Substitutions in a nanobody modelled against a Bacillus DksA C4-type domain-containing protein

Target, the DksA C4-type domain-containing protein or one domain of it: MEANMAQLYSELRKTSDELLTRMTSQNGSPQIQAILKEELADIETAMNKIKTGEFGKCEISGEMIPLEVLRMMPTIKTIKDIDSINSFFRKPFNTI

Starting nanobody: EVQLVESGGGLVQPGGSLRLSCVGSGRILGGNLAGWYRQAPGQEPEFLARIIGLSYFDYADSVKGRFTISRDLAKSTVYLQMDYLKPEDTAVYYCNALDRRRGLEAWGQGTQVTVSS

This is the structural model for those sequences.
């Protein structure tokens, strides 16, 4: 792994440790526990992709996700997610 | 089914501060995408701040340094701390959020902020 990926992996590991700490301190609120578990799973997936050389590839198409997006959201999985995020921030308050 | 409810608006003097709250039902705020917007009468809606993922925060130039977005997942709440308020900040403030896993989005109904002597 290159130095940039090692740094990203370290940051993801730190985030994972923080979430695990929150889970133990939250005393089992089912809603909060579910949210934290989902985020932990995404972080673990991203960390595994770094280890296997698959980081940054869209899970559906195999295309590389733009680096700028990966810097903002390293757990992103698909190009469809990018479209959803862009659409979301273009619809200020009248989307319902 | 999913809802966002803003609160914390009101009348404040120039130079003052307010903290807006945006409480989400269900898991909407666990999607790690949330934002704040405002709209003054006769104006286009204006983006203010957003959270993308766990740690990326982004701000419009017009409020950078004065407004701070934050989140408390345990309370299912996103906040907008607004400092050094000016009459130009008078508007209805809205929050929104997206759950990427389910492709759902929600907007609040808005909370009025009035900055006046």
């Amino acid at each position: 792994m290159e130095a940039n990926m090692a740094q990203l992996y370290s940051e993801l590991r730190k985030t994972s440790d923080e979430l695990l700490t929150r889970m133990t301190s939250q005393n089992g609120s089912p809603q909060i526990q579910a949210i934290l578990k989902e985020e932990l799973a995404d972080i673990e997936t991203a960390m595994n992709k770094i280890k296997t050389g698959e980081f940054g590839k869209c899970e559906i198409s195999g295309e590389m996700i733009p680096l700028e997006v990966l810097r903002m959201m390293p757990t992103i999985k698909t190009i469809k997610d990018i479209d959803s995020i862009n659409s979301f921030f273009r619809k200020p308050f009248n989307t319902i | 089914e999913v809802q966002l409810v803003e609160s914390g608006g009101g009348l404040v003097q120039p130079g003052g501060s307010l903290r807006l709250s945006c409480v989400g039902s269900g898991r909407i705020l666990g999607g790690n995408l949330a934002g704040w917007y405002r709209q003054a009468p006769g104006q286009e809606p204006e983006f203010l701040a957003r959270i993308i993922g766990l740690s990326y925060f982004d701000y419009a130039d017009s409020v950078k340094g004065r407004f701070t977005i934050s989140r408390d997942l345990a309370k299912s709440t996103v906040y907008l701390q607004m400092d050094y308020l000016k009459p130009e900040d008078t508007a209805v403030y809205y929050c929104n959020a997206l759950d990427r896993r389910r492709g759902l989005e929600a907007w609040g109904q808005g909370t009025q902020v009035t900055v006046s002597s």

All structures and binding effects described here were computed, not measured. Residues were numbered sequentially along each chain, without an antibody numbering scheme.

The site was mostly helical. In the starting model, the target's acidic E38, D42 and D81 formed salt bridges with binder arginines, and its E39 hydrogen-bonded to binder N32. The target's nonpolar M72, M73, I85, F88 and F89 met side chains from the binder's three CDR loops. This design served as the first running best.

1. Changing R to L at position 50, N to F at 96 and R to K at 101 was computed to be negative for binding. Binder R50 had rested against target F89, N96 against target F88, and R101 had engaged target E38 and D42. The mutant could not be placed reliably, so its contacts were unknown.

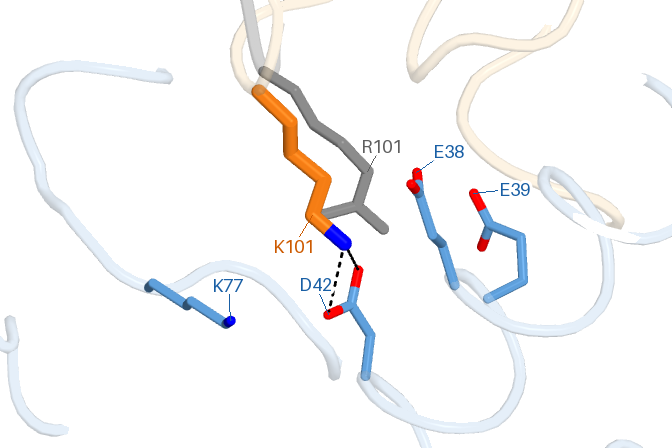
R to K at position 101, with the old side chain gray, the new one orange, and target E38, E39, D42 and K77 blue. Only one of the repeated predictions is pictured each time, with dashes for its possible hydrogen bonds; a bond that most other predictions lack is treated as absent in the text.

2. In the calculation, I to V at position 52 with R to N at 101 appeared to compromise binding. No dependable complex emerged. Valine may have reached target M72 and M73 less well, and neutral asparagine could not reproduce the salt bridge to target D42.

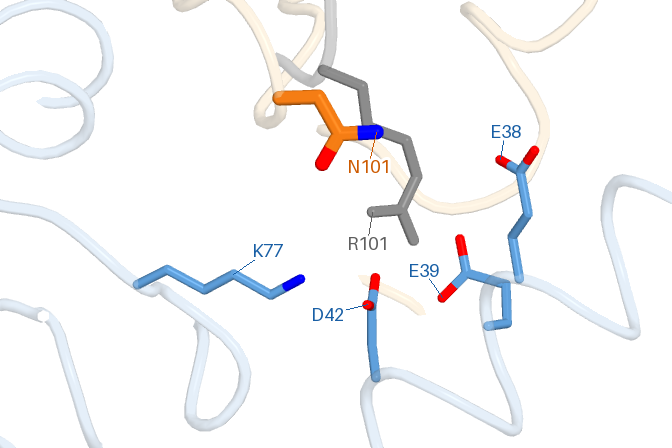
R to N at position 101, with target E38, E39, D42 and K77.

3. With L to I at position 33 and E to Y at 105, predicted binding came out weaker than for the running best. The original residues had contacted target I85 and F88, respectively. The mutant's placement was uncertain, leaving the cause unresolved.

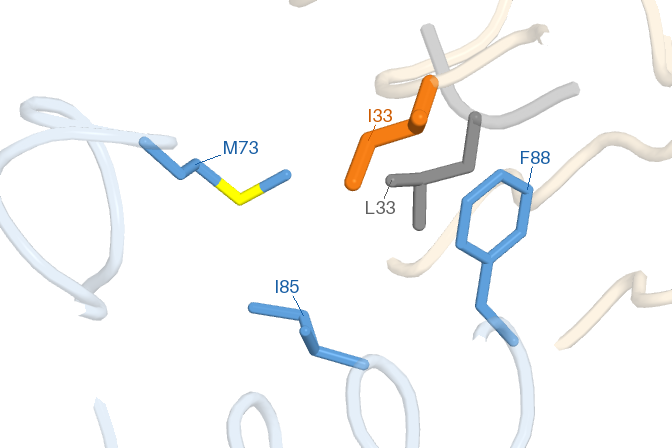
L to I at position 33, with target M73, I85 and F88.

4. Substituting N to R at position 32, R to I at 50 and R to Q at 100 was computed as negative for binding. No reliable structure resulted. Binder N32 had hydrogen-bonded to target E39, R50 had contacted target F89, and R100 had paired with target D81; disturbing any of these might have mattered.

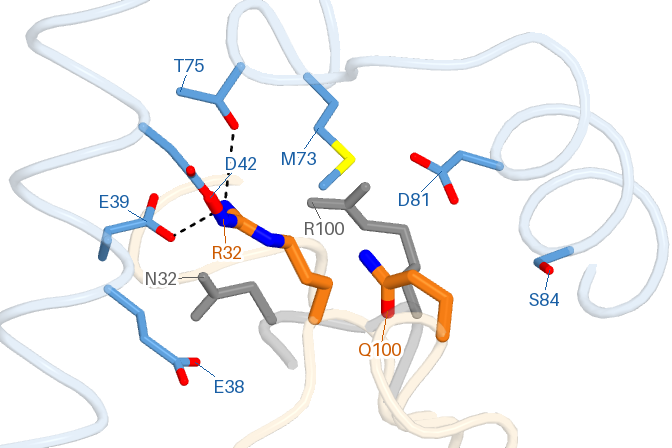
N to R at position 32 and R to Q at 100, with target residues including E39 and D81.

5. N to D at position 32 with R to K at 102 appeared to impair modelled binding. The binder found no trustworthy placement. Aspartate may have been repelled by target E39, and lysine may have replaced arginine poorly at target E38.

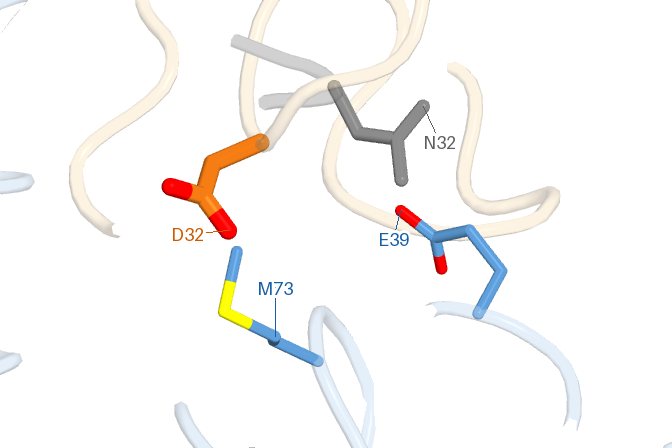
N to D at position 32, with target E39 and M73.

6. With I to L at position 52 and L to T at 104, predicted binding came out stronger, and this mutant became the running best. In CDR2, L52 kept contact with target M72 but not M73, while neither residue at 104 consistently met the target. Binder P45 gained contact with target R90. These small differences did not clearly explain the gain.

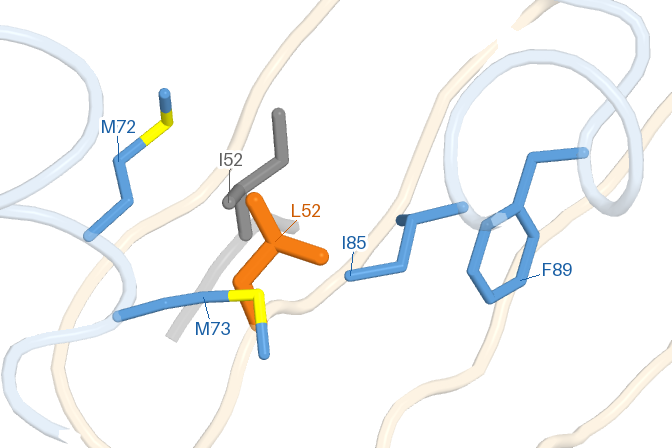
I to L at position 52, with target M72, M73, I85 and F89.

7. Changing G to S at position 53, N to I at 96 and L to G at 98 was computed to be positive for binding, and all three were carried forward. In CDR2, S53 added a hydrogen bond to target E39. In CDR3, I96 kept nonpolar contact with target F88 but gave up a hydrogen bond to its backbone, and G98 only grazed that residue. The binder shifted, its Y37 engaging target F89 as framework contacts with target R90 and K91 lapsed. Less bulk at 98 may have allowed this, although no substitution was isolated.

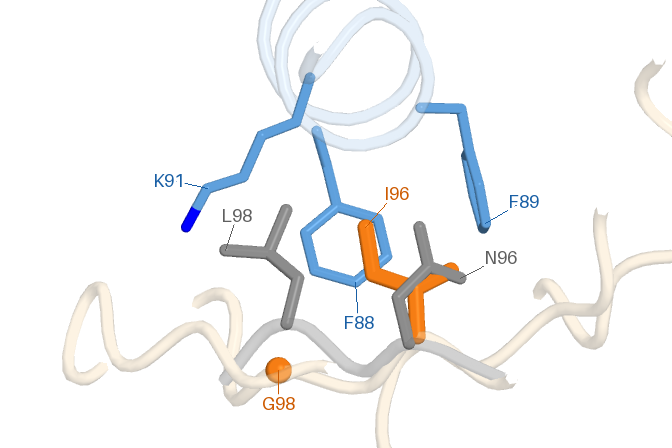
N to I at position 96 and L to G at 98, with target F88, F89 and K91 and the old binder superposed on the new pose.

8. By prediction, L to I at position 52 with D to E at 58 appeared to compromise binding. Both positions still contacted target M72, I52 also reached target I85, and binder R50 gained a hydrogen bond to target N86. The contacts therefore did not account for the decline.

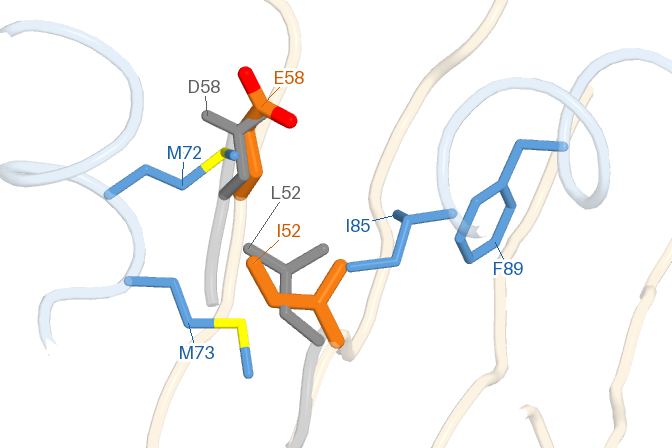
L to I at position 52 and D to E at 58, with target M72, M73, I85 and F89.

9. With R to K at position 27, G to K at 35 and E to Q at 105, modelled binding came out weaker. Position 27 remained peripheral, and K35 hydrogen-bonded to the backbone of target F88. Neutral Q105 lost the salt bridge to target K91, while binder L33 and Y37 lost packing against target F89; these losses plausibly outweighed the new bond.

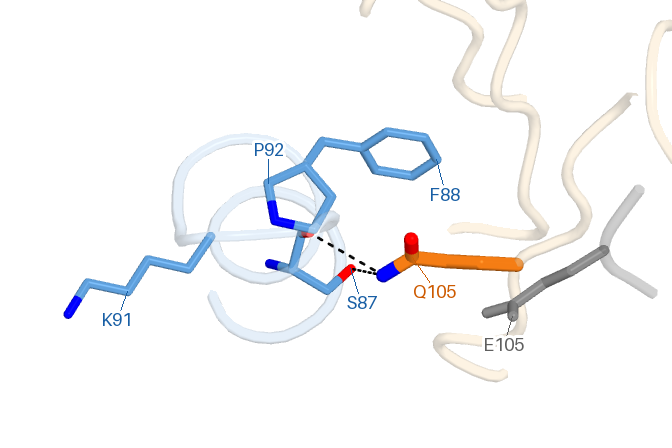
E to Q at position 105, with target S87, F88, K91 and P92.

10. Substituting R to N at position 50, S to A at 55 and F to G at 57 was computed as strongly negative for binding. N50 traded contact with target F89 for a hydrogen bond to the target's F88 backbone, and G57 lost a faint contact with target M72. A55, lacking a hydroxyl, no longer hydrogen-bonded to target E39. That loss may have contributed, as may a shift that separated binder Y37 from target F89.

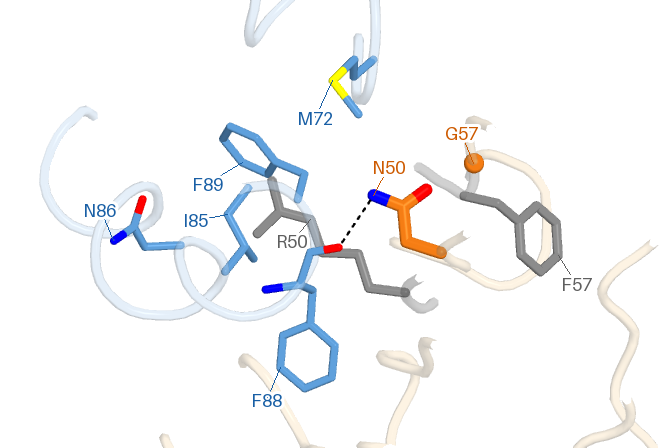
R to N at position 50 and F to G at 57, with target residues including M72, F88 and F89.

11. In the model, R to S at position 27, G to M at 35 and E to D at 105 appeared roughly neutral for binding, and were not retained. S27 lost only a marginal contact with target Q31, and D105 preserved the salt bridge to target K91. M35 lay against target F89, P92 and F93, a gain perhaps offset by binder Y37 releasing target F89.

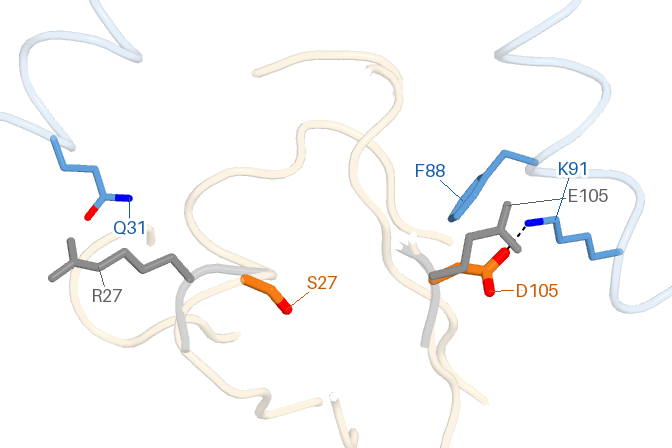
E to D at position 105 and R to S at 27, with target Q31, F88 and K91.

12. With G to P at position 30 and L to I at both 33 and 54, predicted binding came out stronger, giving a new running best. Whereas G30 had only brushed target I35, P30 settled against target Q31 and I32, its backbone hydrogen-bonding to the former. Proline may also have stiffened CDR1. I33 and I54 relinquished target I85 and L36, respectively, while binder R101 gained a salt bridge to target D42. Credit belonged to the combination.

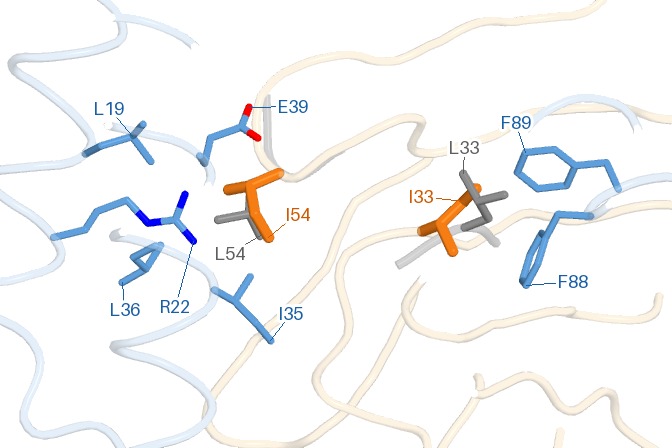
L to I at positions 54 and 33, with target residues including I35, E39, F88 and F89.

13. Changing G to R at position 35, F to L at 57 and R to K at 102 was computed to be strongly negative for binding. The binder sat differently, with R35 against target P92, L57 away from the target, and K102 lacking the salt bridge to target E38. A bulky, charged residue at 35 may have been incompatible with the previous arrangement.

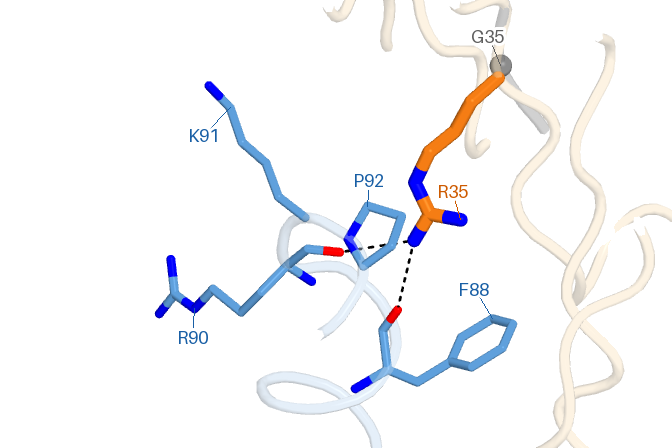
G to R at position 35, with target F88, R90, K91 and P92 and the old binder superposed on the new pose.

14. L to I at position 52, Y to R at 56 and R to K at 102 appeared to compromise predicted binding severely. No credible complex was obtained. L52 had contacted target M72 and M73, and R102 had paired with target E38. Y56 had covered target M73, P74 and T75, a loop probably better suited to an aromatic ring than to a charge.

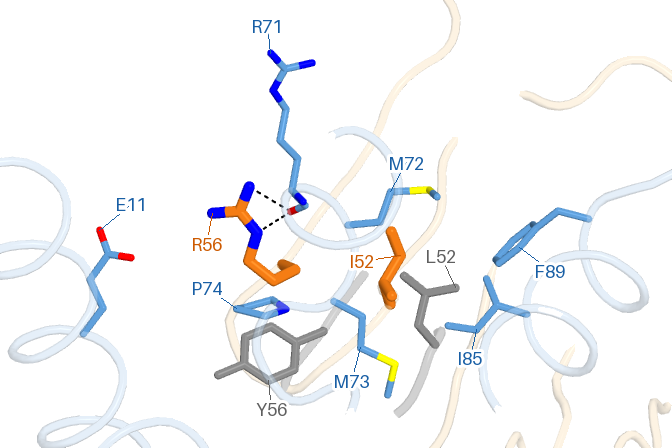
Y to R at position 56 and L to I at 52, with target residues including R71, M72, M73 and P74.

15. With G to L at position 35, G to N at 98 and R to S at 101, computed binding came out far weaker. L35 and N98 both contacted target F88, but S101 lost the salt bridges to target E38 and D42, and binder I33 and R50 parted from target F89. Both the missing charge and the added bulk were plausible causes.

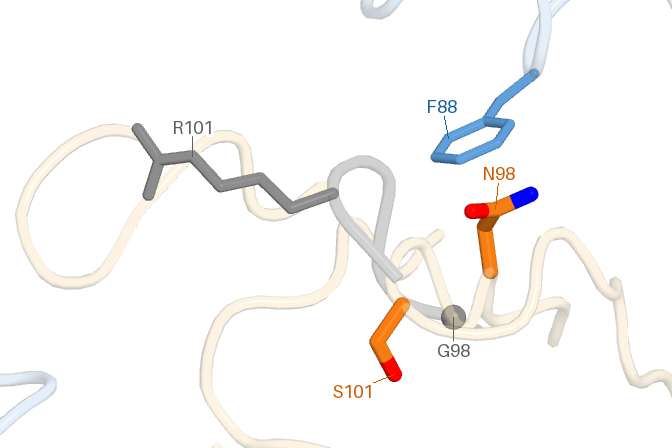
R to S at position 101 and G to N at 98, with target F88 and the old binder superposed on the new pose.

16. Substituting P to T at position 30, S to L at 55 and F to M at 57 was computed as strongly negative for binding. T30 hydrogen-bonded to target Q31 without proline's packing, and M57 made no lasting contact. L55 exchanged hydrogen bonds to target E39 for nonpolar contact with target T15 and L19, probably a poor trade beside a carboxylate.

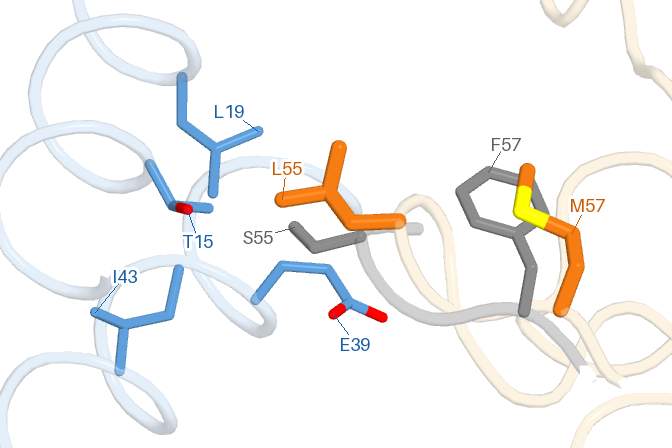
S to L at position 55 and F to M at 57, with target T15, L19, E39 and I43.

Mutant 12 was the best design overall and was predicted to bind far better than the start. It combined the substitutions of mutants 6, 7 and 12, carrying P30, I33, L52, S53, I54, I96, G98 and T104, and its interface was modelled with confidence.

Final nanobody: EVQLVESGGGLVQPGGSLRLSCVGSGRILPGNIAGWYRQAPGQEPEFLARILSISYFDYADSVKGRFTISRDLAKSTVYLQMDYLKPEDTAVYYCIAGDRRRGTEAWGQGTQVTVSS

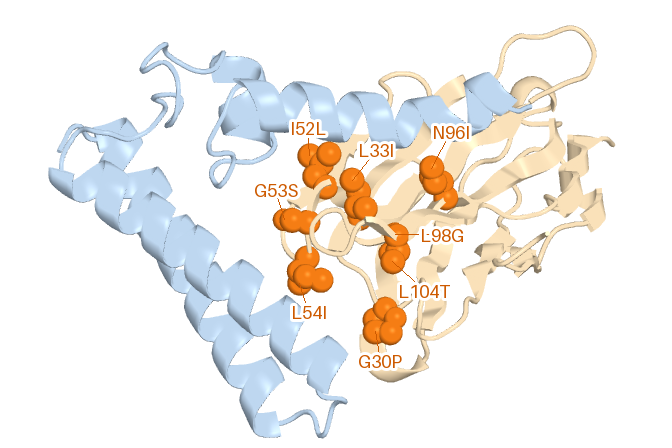
The final complex, with the target pale blue, the binder pale orange and side chains differing from the start as orange spheres.

At the target's acidic surface, the predictions favored small hydrogen-bonding side chains, binder S53 and S55, against target E39, and arginines at 101 and 102 against target E38, with R101 also reaching target D42. An acidic residue at 105, glutamate or apparently aspartate, suited target K91.

Elsewhere they favored nonpolar coverage: binder P30 at target Q31 and I32, I54 at target I35, L52 and Y56 along the target's M72 to T75 stretch, and I33 and I96 at target F88 and F89. The binder's framework aromatics Y37, F47 and W107 extended this surface over target F89 to T95.

The predictions disfavored mutants that replaced binder R50, S55, R101 or R102, even with lysine at the last two, or that put a positive charge at 35 or 56. Because every mutant combined substitutions, these preferences remained inferences, and added contacts alone did not ensure stronger predicted binding.